Interviewer: A tyrosine in a loop between two strands marks this site on the target, a DUF1934 domain-containing protein from Eubacteriales. The binder is a nanobody, numbered sequentially rather than by an antibody scheme.

Target: MPGERPALIQVVSLQRDGRQEETALRRTYSGALRSLPQGPALAYTETDEQGADTRVLLAAEAEGIRLRREGLCSTDLLLAPGQERASAYETPYGAMELTVRTHEAVWLADGQSARVRLRYDVYVAGELLSQNEIRVACRAKP

Starting nanobody: EVQLVESGGGVVQPGGSLRLSCVASRIIRRLYMLAWYRQTPGNQRDWLATIFHEDRTKYADSVKGRFTVSRDNAKNTVYLQMNSLRPEDTALYYCRDMLRQYWGQGTLVTVSS

This is the structural model for those sequences.
Amino acid sequence: MPGERPALIQVVSLQRDGRQEETALRRTYSGALRSLPQGPALAYTETDEQGADTRVLLAAEAEGIRLRREGLCSTDLLLAPGQERASAYETPYGAMELTVRTHEAVWLADGQSARVRLRYDVYVAGELLSQNEIRVACRAKP
Amino acid sequence: EVQLVESGGGVVQPGGSLRLSCVASRIIRRLYMLAWYRQTPGNQRDWLATIFHEDRTKYADSVKGRFTVSRDNAKNTVYLQMNSLRPEDTALYYCRDMLRQYWGQGTLVTVSS
């Protein structure tokens, strides 16, 4: 039976486009730590300055870690180390293909907490769009 | 730093035409998915058109047949050709890089009777 617990989720994101480091971002979210049939997951919502939400799911799977983002622009990336995988970048105004090359996808958990580290590159039409590193620290709320 | 600059706005009579430009800075290697939006006071920005790196295009129903998006890769520039302009096309027009989520500063189009 899948479980869900309220959790504090700290996310550190580093993103570099092909020529320069562009952003480093640190945010804390109130979200959830979940137990899914295929493995642990965590979920949180990003809200922009206009109040628009993007729901984020990180889920451990047999081949890697799934990073799903659902909002105006949506992606569903399976980050499998040592692999290149195609995925769609979807908007209501059209979609295009991304290629994701995963260097690292690690999930460490101890029942009350999880730590996730992702490193992956995104390509469009064979050209590097961004290099990404995401670190997540998640702990169930007392 | 400014990554996208719109230009070409101005005042035009109903039925007239304008061409807007969106120029990307040199640090943006290529515009893979660029959209045009417009905004009237007190309203959210409305999507108008998208052009993809392979030159596929998509348009909102409100502008289909009147507006055309095109690209000049050598100039790292996307254009919005607006024909048969109407007073309700009066707005601030923005370009947006849909992958990097950059917005331009906007260029004003006024269609006056």
């Amino acid at each position: 039976m899948p479980g869900e617990r309220p959790a504090l989720i700290q996310v550190v994101s580093l993103q570099r486009d092909g020529r320069q480091e562009e952003t480093a971002l640190r945010r804390t979210y109130s979200g959830a730590l979940r137990s899914l049939p295929q493995g642990p997951a965590l979920a949180y919502t990003e809200t922009d300055e206009q109040g628009a939400d993007t729901r984020v799911l990180l889920a451990a799977e047999a081949e890697g870690i799934r990073l799903r983002r659902e909002g105006l622009c949506s992606t569903d990336l399976l980050l499998a180390p040592g692999q290149e995988r195609a995925s769609a970048y979807e908007t209501p105004y059209g979609a295009m293909e991304l290629t994701v090359r995963t260097h690292e996808a690690v999930w460490l958990a101890d029942g009350q907490s999880a730590r996730v580290r992702l490193r992956y590159d995104v390509y469009v039409a064979g050209e590097l769009l961004s290099q990404n590193e995401i670190r997540v620290a998640c702990r169930a709320k007392p | 730093e400014v990554q996208l600059v719109e230009s070409g706005g101005g005042v035009v009579q109903p039925g007239g035409s304008l061409r807007l430009s969106c120029v990307a800075s040199r640090i943006i290697r290529r515009l893979y998915m660029l959209a045009w939006y417009r905004q009237t006071p007190g309203n959210q920005r409305d999507w108008l058109a998208t052009i993809f790196h392979e030159d596929r295009t998509k348009y909102a129903d409100s502008v289909k047949g009147r507006f055309t998006v095109s690209r000049d890769n050598a100039k790292n520039t996307v254009y919005l050709q607006m024909n048969s302009l109407r007073p309700e096309d009066t707005a601030l027009y923005y370009c947006r890089d849909m992958l990097r989520q950059y917005w331009g500063q906007g260029t004003l189009v006024t269609v006056s009777s």

What are the comparisons based on?

Designer: Every structure and outcome is a computed prediction, not a measurement. Each design edits the best binder so far, the incumbent, and is compared with it.

Interviewer: Is complex formation favoured or disfavoured by arginine 30 to glutamate with leucine 99 to valine?

Designer: Strongly disfavoured, in the prediction. Originally, Arg30 in the binder's CDR1 loop forms a salt bridge with target Glu127, and CDR3's Leu99 rests against target Tyr89, Met96 and Leu129. Charge repulsion and a shorter side chain could both hurt, but no reliable bound arrangement emerges to inspect.

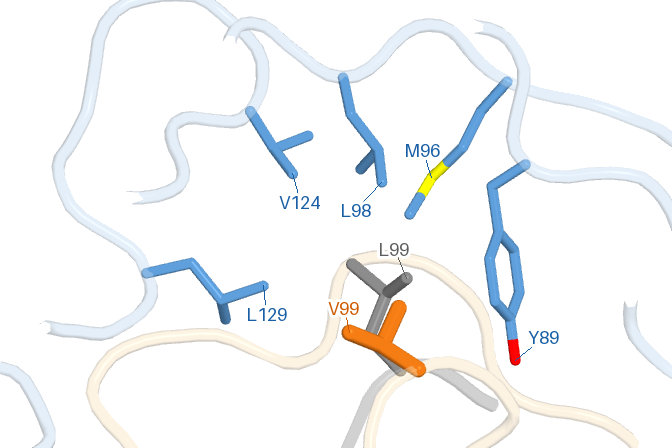
Leucine 99 to valine near target Tyr89, Met96 and Leu129, with the old side chain gray, the new orange and the target blue. The close-ups each come from a single predicted structure, whose polar contacts are dashed; the discussion ignores those that don't recur across predictions.

Interviewer: Is binding diminished by tyrosine 32 to histidine with phenylalanine 52 to isoleucine?

Designer: Yes, predicted binding is diminished. In CDR1, His32 keeps tyrosine's contact with target Val124 and hydrogen bond to Glu127, but loses Leu129. In CDR2, Ile52 keeps target Gly94 and adds Met96, apparently without compensating.

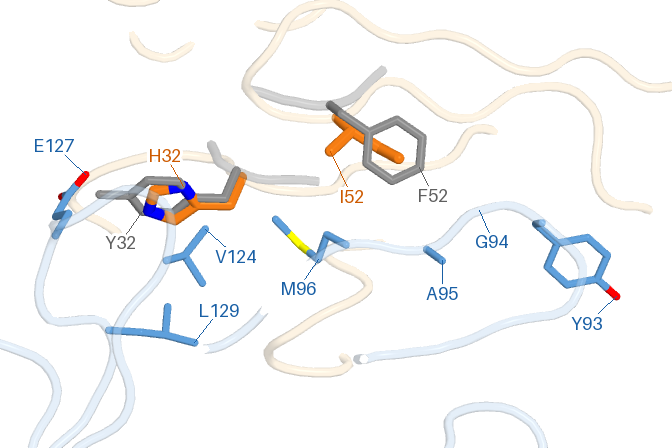
Tyrosine 32 to histidine and phenylalanine 52 to isoleucine, near target Gly94 and Val124.

Interviewer: Suppose someone tried tyrosine 32 to leucine with methionine 98 to glutamate. An upgrade?

Designer: No, a predicted downgrade. Binder Leu32 loses target Glu127 and Leu129. In CDR3, Glu98 retains the backbone hydrogen bond to target Tyr89 but lacks methionine's contact with Tyr93, the loop tyrosine.

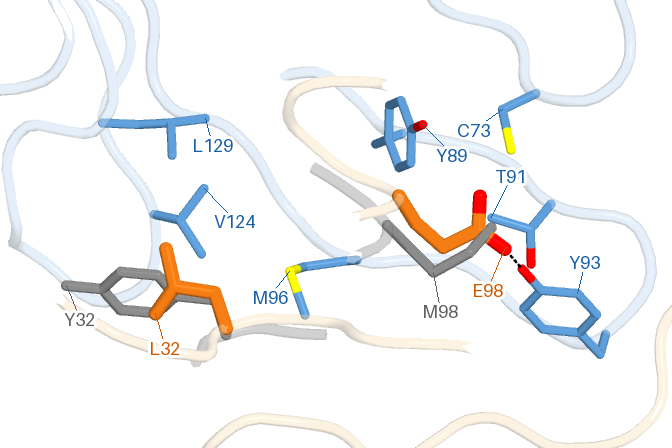
Tyrosine 32 to leucine and methionine 98 to glutamate, near target Tyr93 and Val124.

Interviewer: Does tyrosine 32 to leucine with leucine 99 to isoleucine favour the complex?

Designer: It is computed to disfavour it. Binder Ile99 keeps leucine's partners, while Leu32 gains target Met96 but loses Glu127 and Leu129, perhaps for want of the ring's reach.

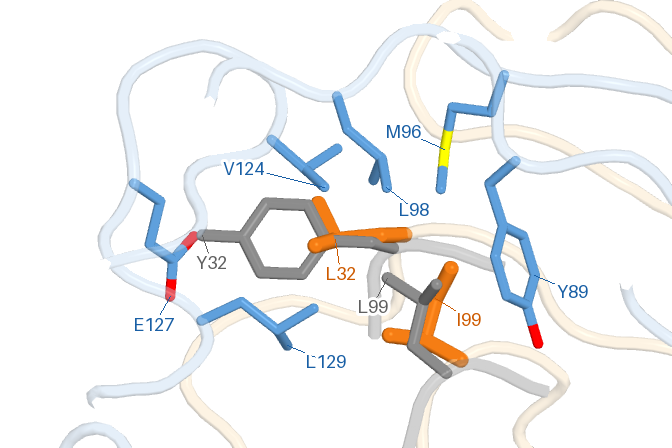
Tyrosine 32 to leucine and leucine 99 to isoleucine, near target Met96 and Leu129.

Interviewer: Does tyrosine 32 to isoleucine with glutamine 101 to glycine diminish binding?

Designer: Yes, greatly, as modelled. The edits remove the binder's ring beside target Val124 and the CDR3 side chain that hydrogen-bonds to target Tyr89. The resulting complex is too uncertain to interpret.

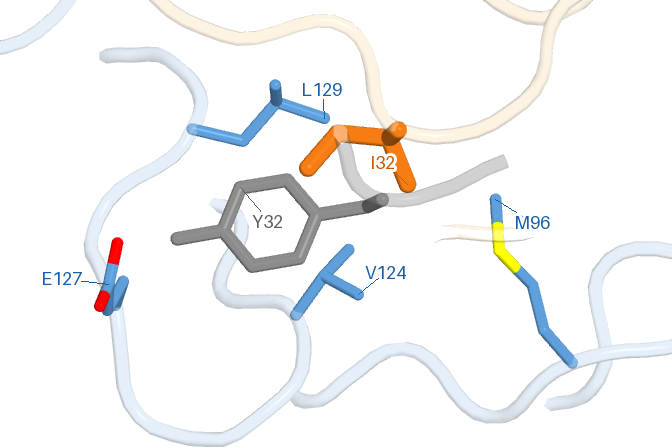
Tyrosine 32 to isoleucine, near target Val124 and Glu127.

Interviewer: Would tyrosine 32 to leucine with leucine 99 to valine be an upgrade?

Designer: No, a downgrade is expected. Binder Leu32 touches target Met96, Val124 and Leu129 but cannot hydrogen-bond to Glu127. The shorter Val99 keeps only target Leu129.

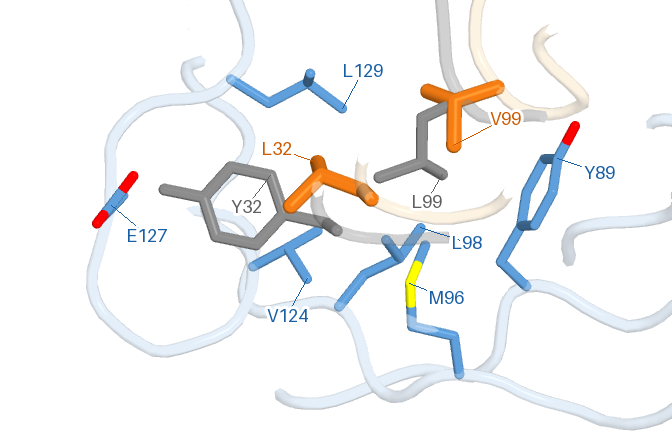
Tyrosine 32 to leucine and leucine 99 to valine, near target Tyr89 and Leu129.

Interviewer: Is the complex favoured by arginine 29 to asparagine with arginine 30 to tyrosine?

Designer: Disfavoured, by prediction. In CDR1, Asn29 trades a marginal contact with target Glu127 for a hydrogen bond to Arg19. Binder Tyr30 loses the Glu127 salt bridge and finds no lasting partner, which may outweigh that gain.

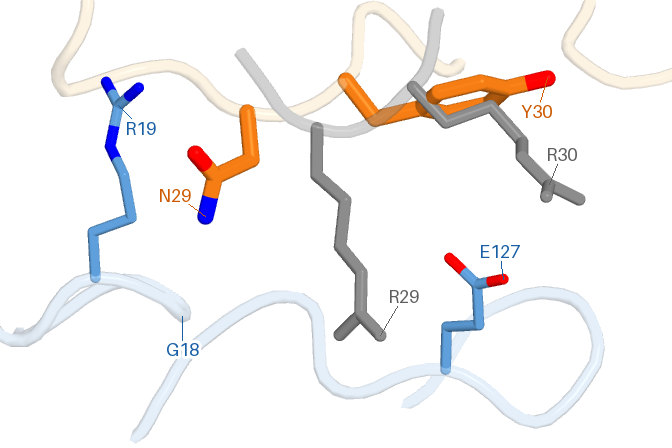
Arginine 29 to asparagine and arginine 30 to tyrosine, near target Arg19 and Glu127.

Interviewer: Is binding diminished by threonine 50 to isoleucine with lysine 58 to glutamine?

Designer: No, predicted binding is greatly enhanced, and this becomes the incumbent. The two CDR2 positions trade roles: Ile50 lies against target Tyr93, which threonine only grazes, while Gln58 largely gives up lysine's contact there. A nonpolar branch plausibly suits that ring, though neither edit is tested alone.

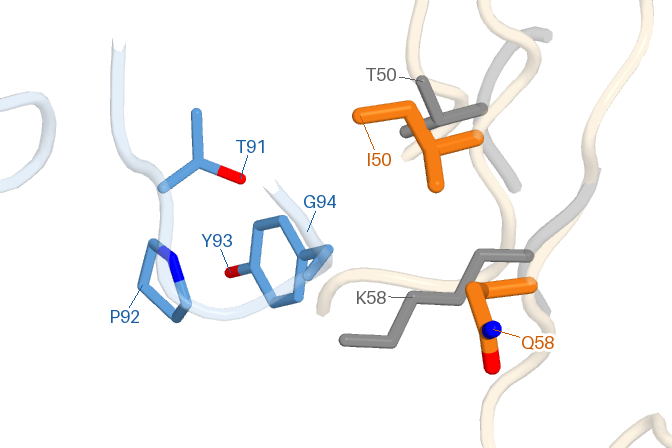
Threonine 50 to isoleucine and lysine 58 to glutamine, near target Tyr93.

Interviewer: Suppose we take arginine 96 to glycine with tyrosine 102 to arginine. An upgrade?

Designer: No, a large predicted downgrade. In CDR3, Arg96 only skims target Leu72, and position 102 has no regular partner before or after. The effect may be indirect, through loop shape: binder Met98 loses target Tyr93, and binder Arg100 its salt bridge to target Asp17.

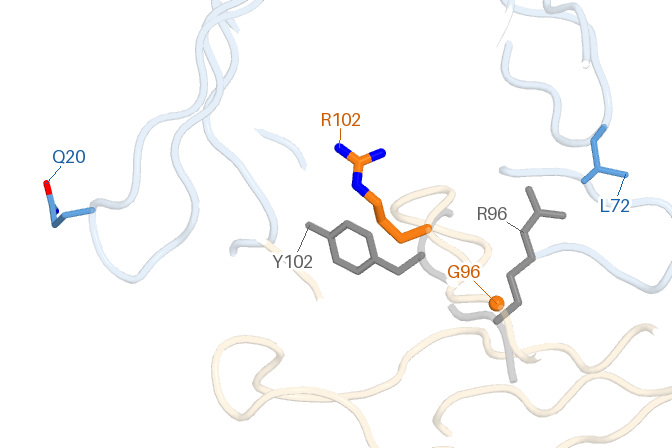
Arginine 96 to glycine and tyrosine 102 to arginine, near target Gln20 and Leu72.

Interviewer: Does arginine 96 to tyrosine with methionine 98 to asparagine favour the complex?

Designer: It heavily disfavours it, as computed. Binder Tyr96 makes no lasting contact. Asn98 keeps the backbone bond to target Tyr89, which needs no particular side chain, but loses Tyr93.

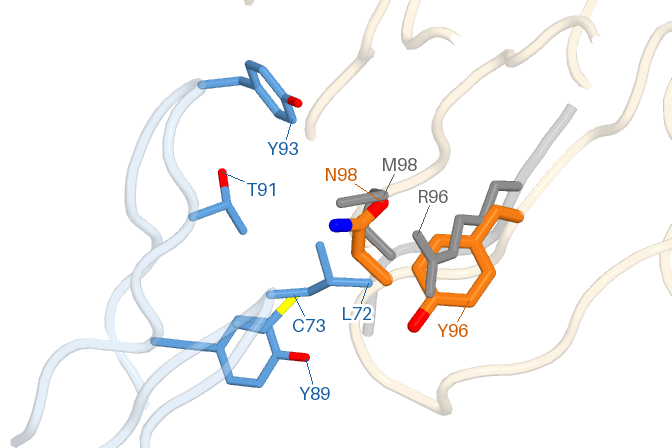
Arginine 96 to tyrosine and methionine 98 to asparagine, near target Tyr89 and Tyr93.

Interviewer: Does methionine 33 to isoleucine with leucine 99 to isoleucine diminish binding?

Designer: No, modelled binding is enhanced, and both edits carry forward. In CDR1, Ile33 keeps target Tyr89 and Met96 but drops Thr91. Binder Ile99 gives up target Met96 and Leu129, stays against Tyr89 and adds a backbone hydrogen bond to it. A better fit around that ring is one possible reason.

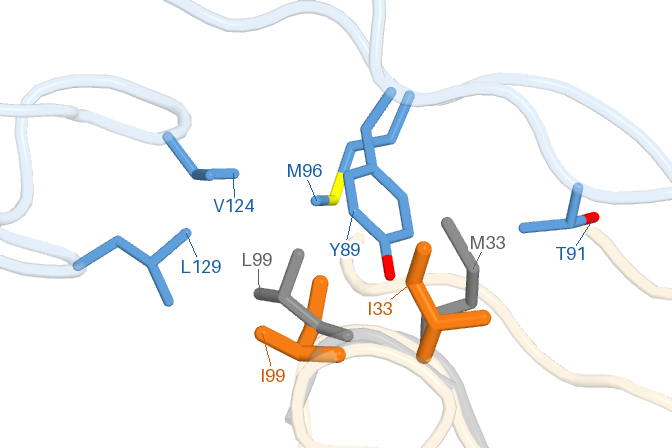
Methionine 33 to isoleucine and leucine 99 to isoleucine, near target Tyr89 and Met96.

Interviewer: Would phenylalanine 52 to tyrosine with arginine 96 to aspartate be an upgrade?

Designer: No, a steep downgrade is predicted. Binder Tyr52 gains hydrogen bonds to target Thr91 and the Gly94 backbone, but exchanges Tyr93 and Ala95 for Met96. Binder Asp96 reverses a charge and has no stable partner. Each replacement of Arg96 fares badly, hinting at a supporting role, but always alongside another edit.

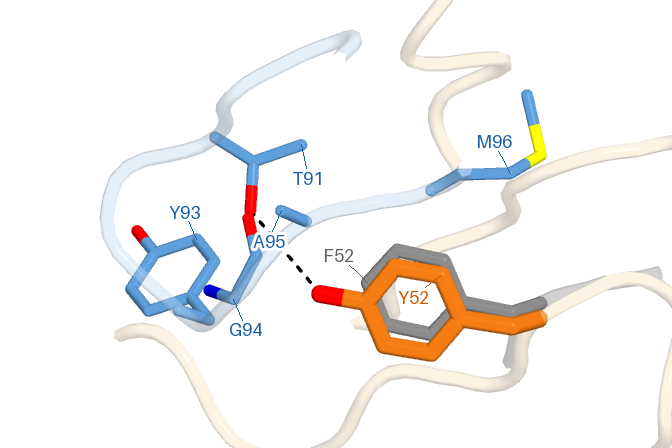
Phenylalanine 52 to tyrosine, near target Thr91 and Gly94.

Interviewer: Is the complex favoured by tyrosine 32 to tryptophan with glutamine 101 to tyrosine?

Designer: Favoured, in the prediction, giving a new incumbent. Binder Trp32 still covers target Met96, Val124 and Leu129, and now leans on Glu127 instead of hydrogen-bonding to it. Where glutamine makes only glancing contact, Tyr101 settles against target Leu72 and Cys73, hydrogen-bonding to the latter's backbone. Both larger side chains may bury more surface.

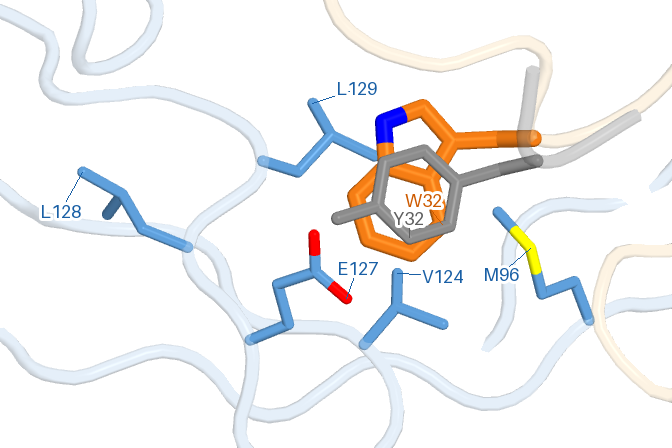
Tyrosine 32 to tryptophan, near target Met96, Val124, Glu127 and Leu129.

Interviewer: Is binding diminished by isoleucine 50 to tyrosine with tyrosine 102 to alanine?

Designer: Yes, predicted binding falls sharply. Binder Tyr50 keeps target Tyr93 and adds Thr91, while position 102 remains unengaged. Binder Arg26 loses its backbone bond to target Arg19, but the contacts hardly explain such a drop.

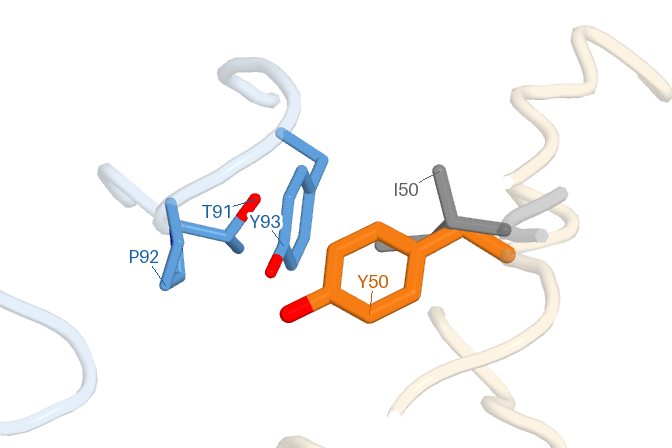
Isoleucine 50 to tyrosine, near target Thr91 and Tyr93.

Interviewer: Suppose someone tried tryptophan 32 to leucine with tyrosine 101 to leucine. An upgrade?

Designer: No, a computed downgrade. Binder Leu32 loses target Val124 and Glu127, while Leu101 only brushes target Leu72 and Cys73, without the hydrogen bond. Leucine seems too small to replace these rings.

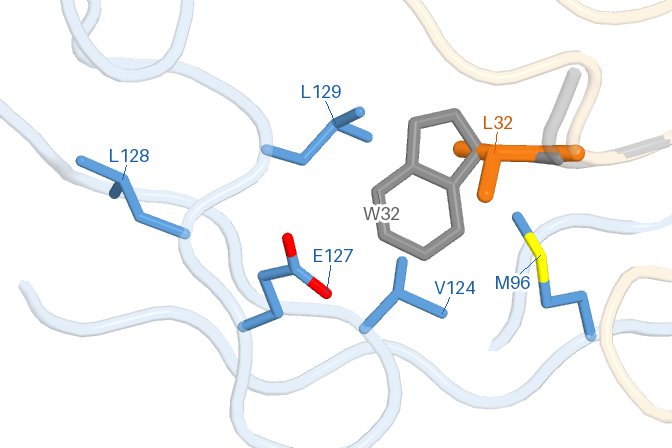
Tryptophan 32 to leucine, near target Val124 and Glu127.

Interviewer: Does phenylalanine 52 to leucine with tyrosine 101 to aspartate favour the complex?

Designer: It is predicted to disfavour it strongly. Binder Leu52 keeps target Gly94 but loses Ala95. Binder Asp101 forfeits tyrosine's contacts and sits near target Asp48, where like charges probably repel.

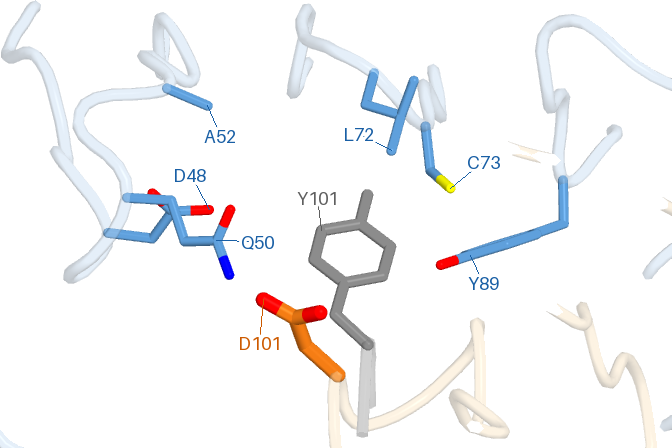
Tyrosine 101 to aspartate, near target Asp48, Leu72 and Cys73.

Interviewer: Does isoleucine 50 to glycine with arginine 56 to lysine diminish binding?

Designer: Yes, severely, as modelled. Without a side chain, binder Gly50 scarcely reaches target Tyr93. In CDR2, Lys56 preserves arginine's charge but loses its hydrogen bond to the target's Ala95 backbone. Either loss could matter.

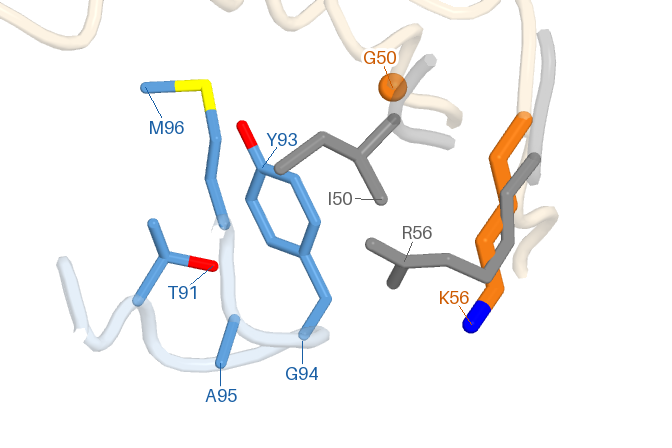
Isoleucine 50 to glycine and arginine 56 to lysine, near target Tyr93 and Ala95.

Interviewer: Would arginine 26 to methionine with isoleucine 27 to leucine be an upgrade?

Designer: No, the prediction is more of a wash, so the incumbent stays. In CDR1, position 26 bonds to target Arg19 through its backbone either way, and position 27 stays at the fringe of target Asp17 and Arg19, which may explain the tolerance.

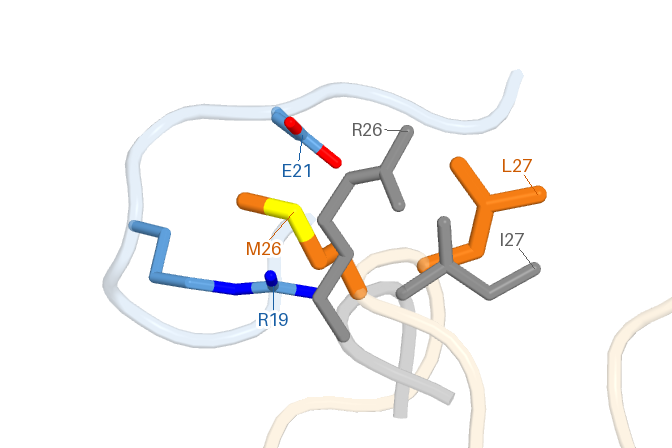
Arginine 26 to methionine and isoleucine 27 to leucine, near target Arg19 and Glu21.

Interviewer: Which design comes out best?

Designer: The one carrying Trp32, Ile33, Ile50, Gln58, Ile99 and Tyr101. It is predicted to bind far better than the start, with a confidently modelled interface.

Its sequence: EVQLVESGGGVVQPGGSLRLSCVASRIIRRLWILAWYRQTPGNQRDWLAIIFHEDRTQYADSVKGRFTVSRDNAKNTVYLQMNSLRPEDTALYYCRDMIRYYWGQGTLVTVSS

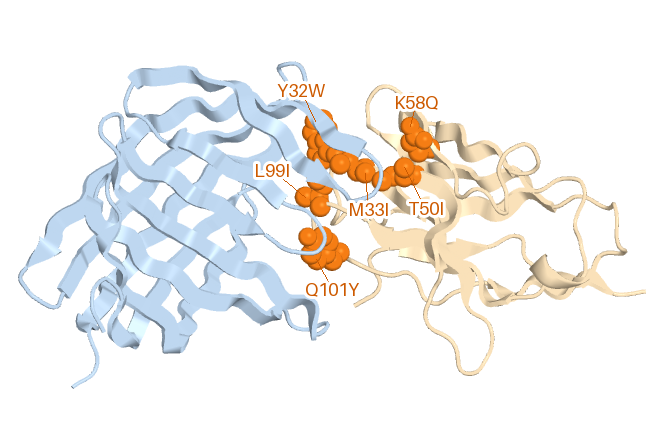
The whole final complex, target pale blue and binder pale orange, with side chains that differ from the start as orange spheres.

Interviewer: What does this target want from a binder?

Designer: The edits come in pairs, so individual preferences are inferred. The predictions favour a large aromatic at binder position 32, over target Met96, Val124 and Leu129, and tyrosine at 101, against target Leu72 and Cys73. They favour isoleucines at binder positions 33 and 99 around target Tyr89, and another at 50, joining framework Trp47 on target Tyr93.

Around that core, they favour keeping binder Arg29 and Arg30 opposite target Glu127, binder Phe52 and Arg56 along target Gly94 and Ala95, and binder Met98 beside target Leu72. Avoid smaller side chains at binder position 32, glycine or tyrosine at 50, and acids at 30 or 101. Be wary, too, of replacing binder Arg96 or Tyr102: they make little direct contact, yet every design that changes either is predicted to bind far worse.